# Side-chain preferences of a minibinder against a Bacillus phage head-tail adaptor

## The starting interface

The starting design was an 89-residue minibinder that lay with its first and fourth helices against the target, a phage head-tail adaptor from Bacillus. All structures and outcomes described here were predicted computationally, and none was tested by experiment.

Target sequence: MAIERHRKTYNDGFVSVIEKKTIRNATKKVIGYENVEIIKLRFAELSCREMDMQLVNSVGKQLDRKIETLYAPIFKRKDVDNLTLKLRGVSYSIIKADRFQNSMYFYLQKVGGLDDTERTD

Starting binder sequence: HEEEYEEQLSDMDEMLENTLASMDTEEEREIFRKLYKRLRKAAEELDEEELKKIVAEFKKEHPEVDEKYRQGIDDLYYAIYVFIKRMNQ

Computed backbone of the complex, before any changes:
């Protein structure tokens, strides 16, 4: 019988989870925004499966990366729409985040979407 | 805010429990519980320098446990580090 496999390795680097927070004055008027790192995690990059890409493309998004981290409890309280993940100097929005056991799976789209071409808008 | 502070400390406790559940032996769990007691105190006191010392000492004293459970240890360290930085700004 094979030995129990119980530890995944997350050796592809660190991902910073950034929350966009609104800055308000004493009268609750928005005066700006602040990006705050709320947690940093080790990650492992996963292969994007053809089915994953087809599903994401069917809703008008582009799956640029798929990563796995250990689960962090802060994700119970955070709206993924307000989060940006930064890894290897590139910022990503979260298409989808799934928890399975003690892991999180993040489906990521690069901020800007088509940044390998000149910006037109 | 006192509720936000308590929430983040509670998150650290849950991260500990998740890491303990992944460990193979009670001996390893006791080593990690001792580490966490020191880490938790550094977090409560917002002491970044003590946090760094604790982790450096642990890596010297228990290199085999550090290597084996590096993912959980590093994630907990960086969670506490980020917490301290936010609270001290």

On binder helix 1, D11, E14 and M15 gathered around target P73, while E7 and D11 formed salt bridges with target R77, and E14 with target K76. Binder S22, D24 and Y69 met target R7. Helix 4 ran from the target's T9 and Y10, touched by binder Q71, along the target strand from E37 to R42, which faced binder D74, D75, Y78, A79 and V82.

Each variant carried one binder mutation and was compared with the parent, the best design up to that point.

## Helix 4 and the margins of the interface

Y77M was predicted to bind far worse than the starting design. Binder Y77 had no stable contact with the target, yet the variant could not be placed reliably. The contacts did not explain this, although the tyrosine may have supported the binder's own fold.

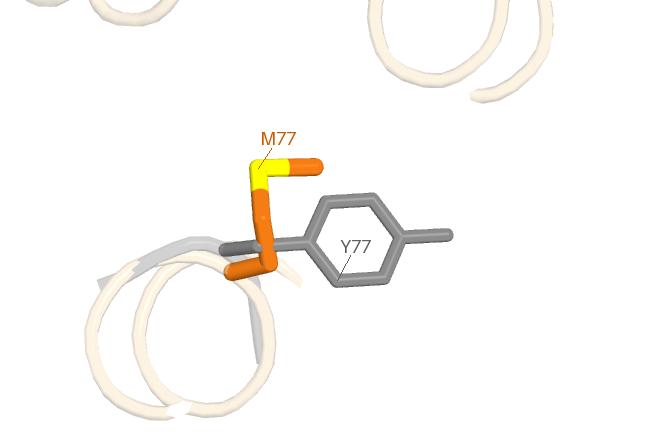
Y77M laid onto the parent's pose, with the old side chain gray and the new one orange; target residues, blue in the close-ups, are too distant to appear here. In every panel, a dashed line is a polar contact in that particular model; only those that persist from model to model count as bonds in the text.

S22T left the prediction essentially unchanged and was not kept. The parent's backbone hydrogen bond between binder S22 and target R7 gave way to glancing contacts with target R7 and N102, suggesting that little depended on that bond.

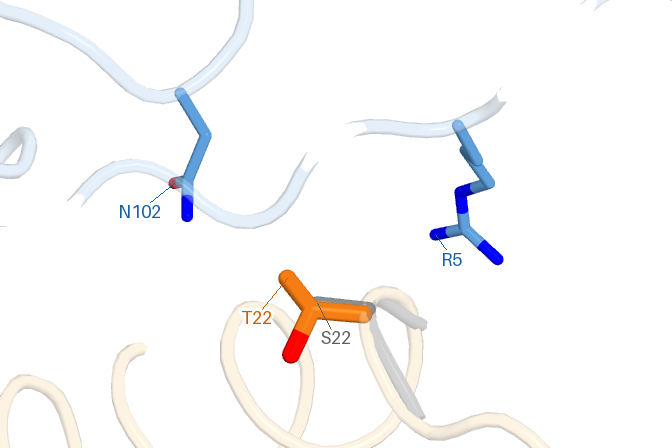
S22T with target R5 and N102.

The predicted effect of R86K was strongly negative. Binder R86 had rested against target V36, close to the like charge of target K21. Lysine preserved the charge but gave no dependable binding arrangement, so a positive charge alone apparently could not replace arginine.

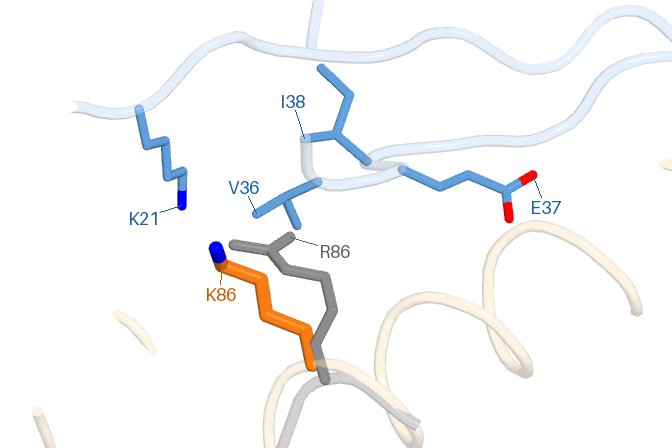
R86K laid onto the parent's pose, with target K21, V36, E37 and I38.

R86Y came out far behind in the prediction. Tyrosine removed the positive charge near target K21, which might have eased repulsion, but the binder's position became uncertain. A rigid ring may have been a poor substitute for the flexible chain beside target V36.

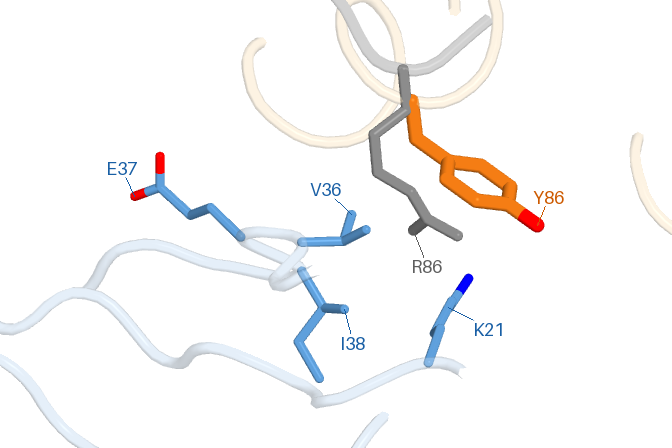
R86Y superimposed on the parent's pose, near target K21, V36, E37 and I38.

D75P was predicted to bind worse. Proline still touched target L41 but lacked the aspartate's hydrogen bond to the backbone of target R42. Farther along, binder A79 and V82 lost target I39, and V82 also lost target E37, as might follow if proline distorted the helix.

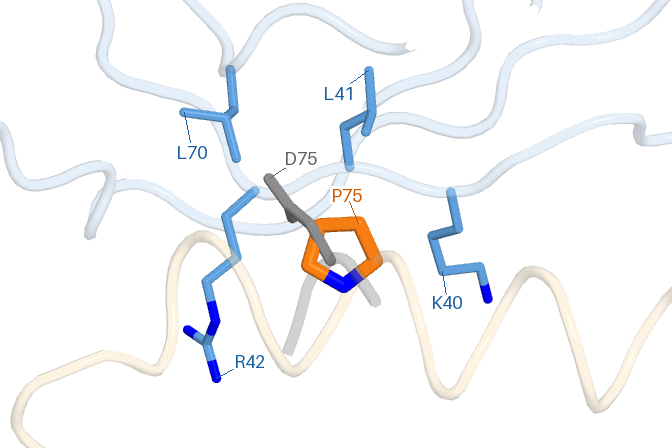
D75P with target K40, L41, R42 and L70.

## Helix 1 at target P73 and R77

D11Y had a large negative predicted effect. Binder D11 had lain against target P73 and paired with target R77, whereas the variant found no well-defined placement. A bulky, neutral tyrosine could not supply that salt bridge, which may account for the loss.

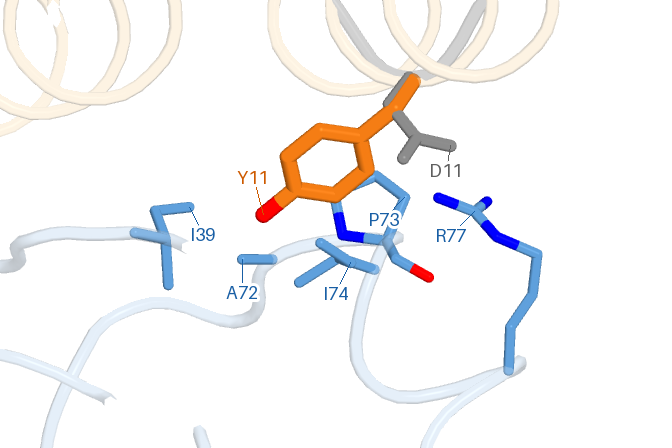
D11Y laid onto the parent's pose, with target I39, A72, P73, I74 and R77.

With M15I, predicted binding was far worse. The methionine had packed against target P73, and no reliable complex emerged with isoleucine. Both are hydrophobic, so shape was the likelier cause: isoleucine branches near the backbone and lacks methionine's flexible reach.

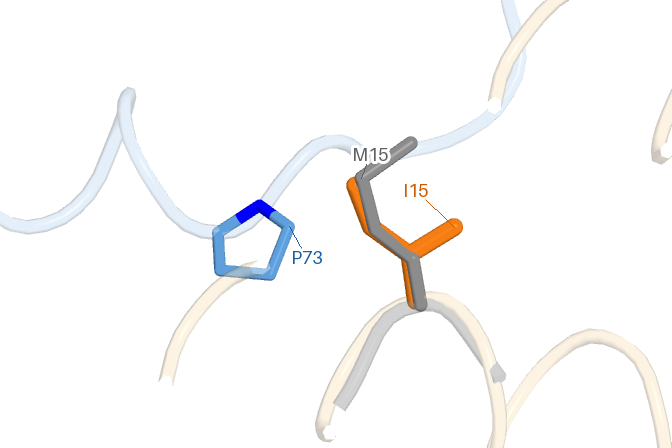
M15I superimposed on the parent's pose, beside target P73.

D11L fell far behind the parent in the prediction. Leucine might have suited the nonpolar ring of target P73, but it offered no charge to target R77, and the binding mode was unresolved. Together with D11Y, this pointed to a need for the carboxylate.

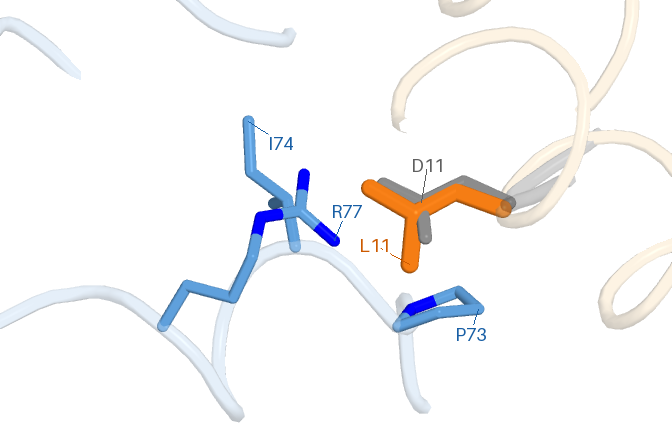
D11L laid onto the parent's pose, with target P73, I74 and R77.

## Helix 4 along the target strand and loops

R86F was predicted to bind far worse. Phenylalanine replaced the arginine beside target V36 and left the complex without a trustworthy geometry. Since this ring fared as tyrosine had, the hydroxyl was unlikely to explain the R86Y result.

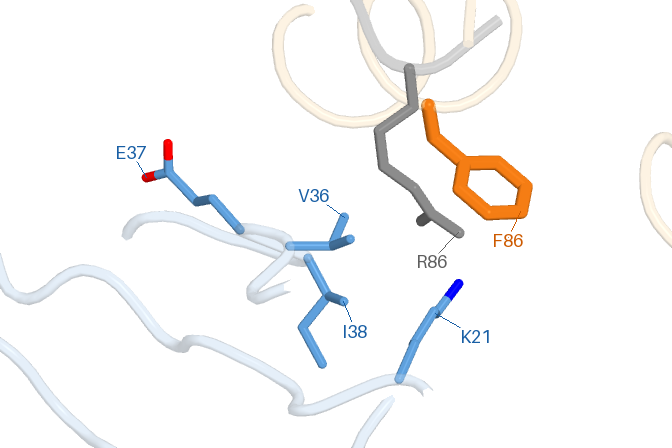
R86F overlaid on the parent's pose, with target K21, V36, E37 and I38.

For Q71L, the predicted effect was negative. Glutamine had touched target T9, Y10 and L70; leucine kept only Y10 of these and added target R42, while binder D75 lost its packing against target L41. The branched side chain may have fitted this space poorly.

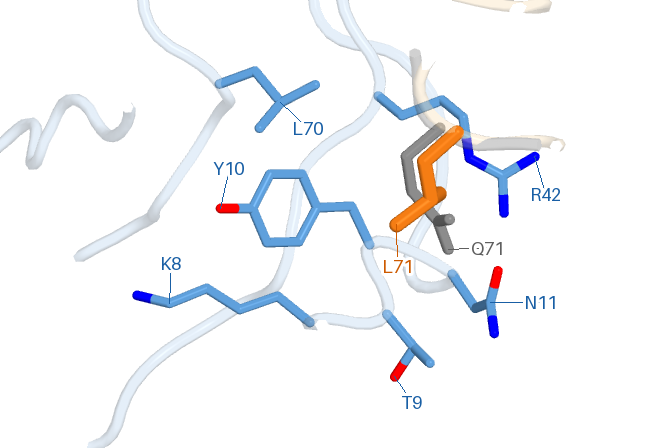
Q71L among target K8, T9, Y10, N11, R42 and L70.

Y78R came out far behind in the prediction. The tyrosine had lain against target F14 and K40, and with arginine the binder could not be positioned with any certainty. Losing aromatic packing and bringing a positive charge toward a lysine were both plausible causes.

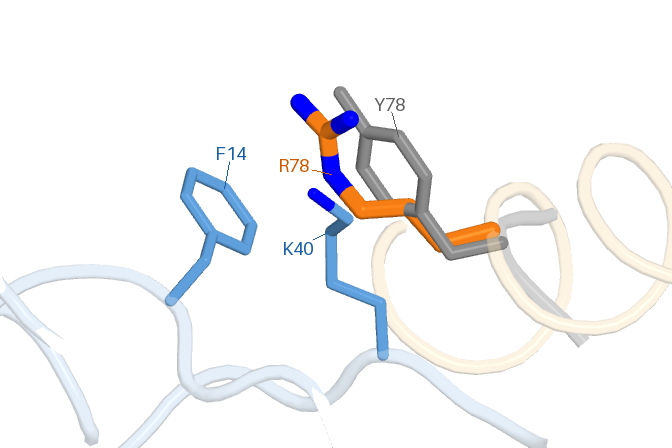
Y78R with target F14 and K40.

D75N was predicted to bind better and became the parent. Asparagine touched target L70 in place of the aspartate's contacts with target L41 and the R42 backbone, and binder Q71 gained a hydrogen bond to target N11. A neutral amide may have been easier to bury than a carboxylate, without the backbone strain expected of proline.

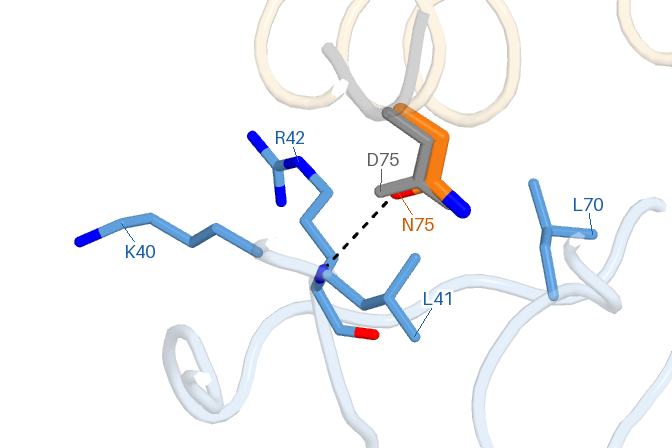
D75N with target K40, L41, R42 and L70.

V82K had a strongly negative predicted effect relative to this new parent. Valine had touched target E37, I38 and I39, whereas lysine reached only E37, forming a salt bridge. Binder R70 and Q71 gained packing against target R42, but binder D24 lost a salt bridge to target R5, Q71 a hydrogen bond to the target Y10 backbone, and N75 its contact with target L70. The new charge pair apparently could not make up for the lost contacts.

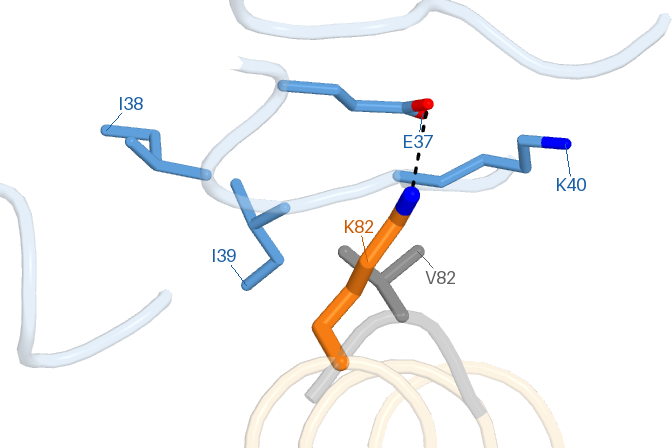
V82K with target E37, I38, I39 and K40.

## Helix 1 at target K76

E14W was predicted to bind far worse. Tryptophan kept contact with target P73 and added target Y71, but gave up the salt bridge to target K76. Binder M15 lost target P73, perhaps crowded out by the indole. Binder Q71 and N75 gained packing against target R42 and L41, respectively, while the hydrogen bond to target N11 disappeared.

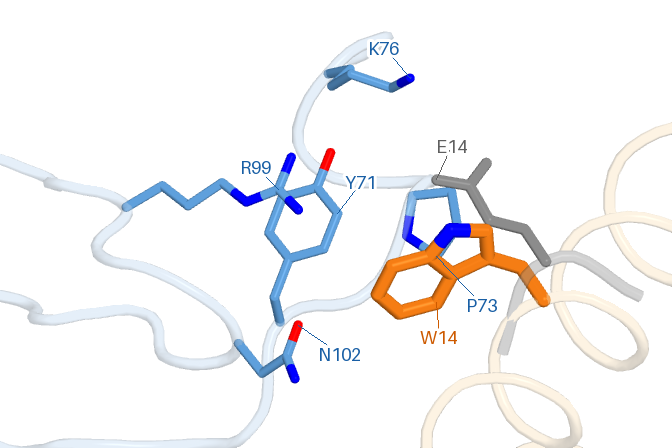
E14W with target Y71, P73, K76, R99 and N102.

## The packing face of helix 4

Q71A came out ahead in the prediction and was carried forward with D75N. Glutamine had touched target T9 and Y10 and hydrogen-bonded to target N11 and the Y10 backbone; alanine simply nestled against target Y10, R42 and L70. Binder R70 gained contact with target R42 and N75 moved from target L70 to L41, although binder V82 lost target I39 and R86 lost target V36. Given the leucine result, small size probably mattered more than hydrophobicity alone.

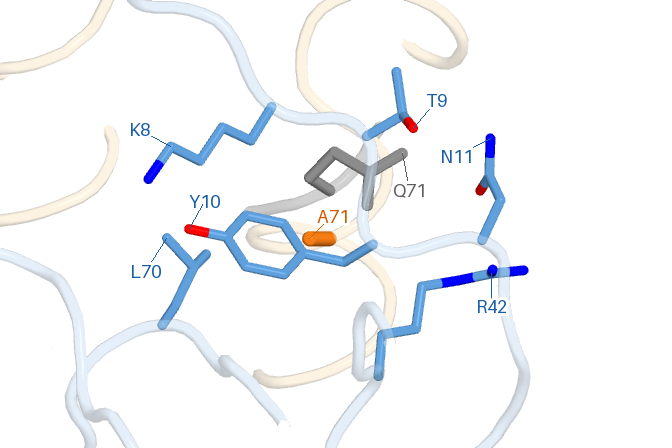
Q71A among target K8, T9, Y10, N11, R42 and L70.

The predicted effect of V82F was positive, and it joined D75N and Q71A in the parent. Valine by then touched only target I38, whereas phenylalanine spanned target E37, I38, I39 and K40. Binder R86 also gained a hydrogen bond to the target I38 backbone and no longer sat near target K21. A broad, nonpolar ring seemed to cover this strand as neither valine nor lysine could.

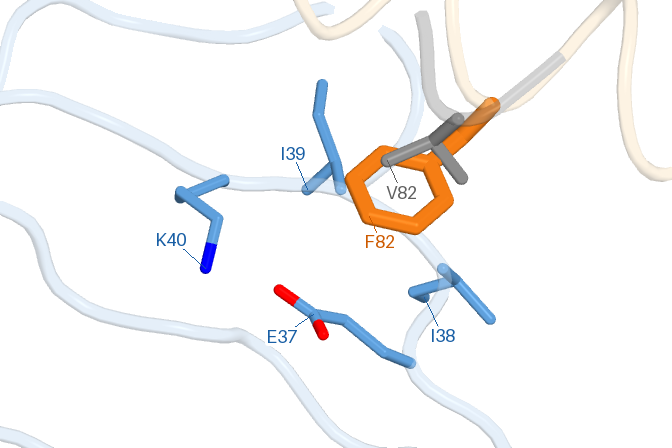
V82F with target E37, I38, I39 and K40.

## Charged positions around the interface

D11V was predicted to bind worse. Valine touched target R77 but lost the salt bridge and the contact with target P73. Binder E7 also let go of target R77, and binder N18 of target N102. As with tyrosine and leucine, removing the acid appeared costly, though the penalty was smaller against this parent.

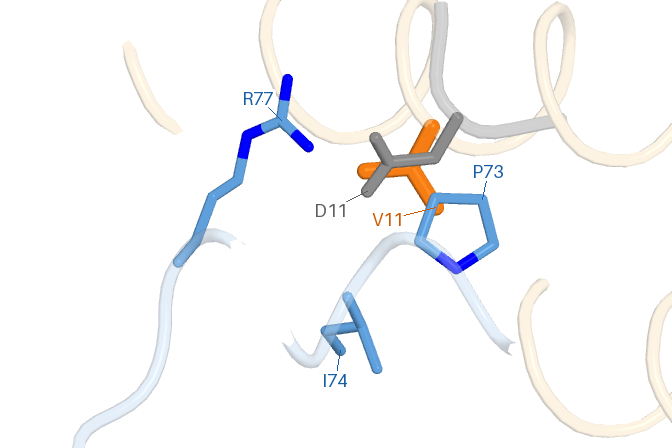
D11V with target P73, I74 and R77.

R86M came out about level in the prediction and was not retained. Methionine made no lasting target contact, so the arginine's hydrogen bond to the target I38 backbone seemed dispensable. The contrast with lysine, tyrosine and phenylalanine could have reflected either methionine itself or a more tolerant parent; the variants did not separate these explanations.

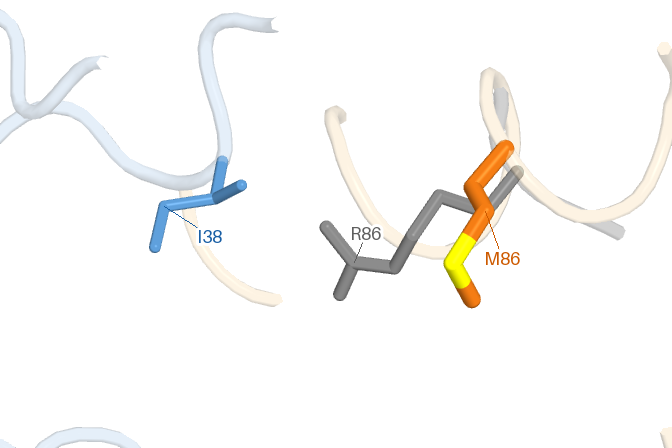
R86M beside target I38.

K68R made no appreciable difference to predicted binding, and the parent stood. Both side chains placed a positive charge near target R7, so any repulsion presumably persisted.

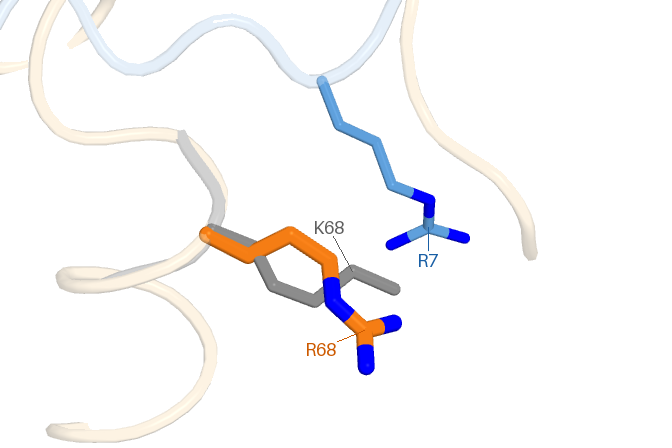
K68R beside target R7.

## The interface as a whole

The best design combined D75N, Q71A and V82F. It was predicted to bind far better than the starting design, and its interface was modelled with confidence.

Final binder sequence: HEEEYEEQLSDMDEMLENTLASMDTEEEREIFRKLYKRLRKAAEELDEEELKKIVAEFKKEHPEVDEKYRAGIDNLYYAIYFFIKRMNQ

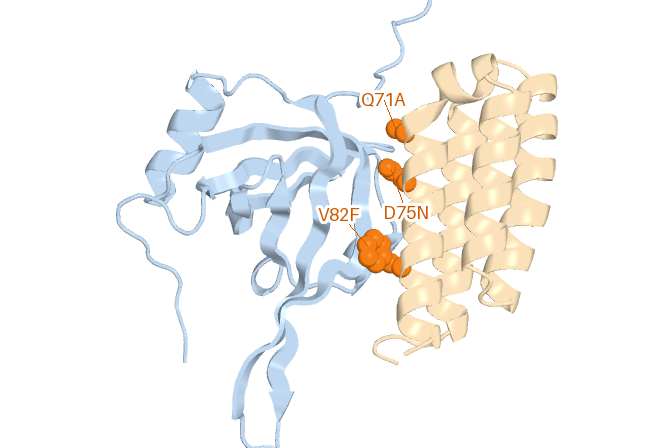
The final complex, with the target pale blue, the binder pale orange and the side chains that differ from the start as orange spheres.

On binder helix 4, the predictions favored a small residue at position 71, against target Y10, R42 and L70, and a neutral amide at 75, which in the final complex touched target L41 and hydrogen-bonded to the R42 backbone. They favored aromatic rings at 78, against target F14 and K40, and at 82, across target E37 to K40. Binder D74 paired with target R42 but was never varied.

On helix 1, the preference was for acids at 11 and 14, facing target R77 and K76, and for methionine over isoleucine at 15, against target P73. Binder Y77 was worth retaining despite its lack of stable target contact. Positions 22 and 68 accepted conservative changes, and 86 accepted methionine in the final background.

The predictions argued against trading the acids at 11 and 14 for hydrophobic or aromatic residues, and against leucine at 71, proline at 75, positive charge at 78 or 82 and, at least in the starting background, lysine or an aromatic ring at 86.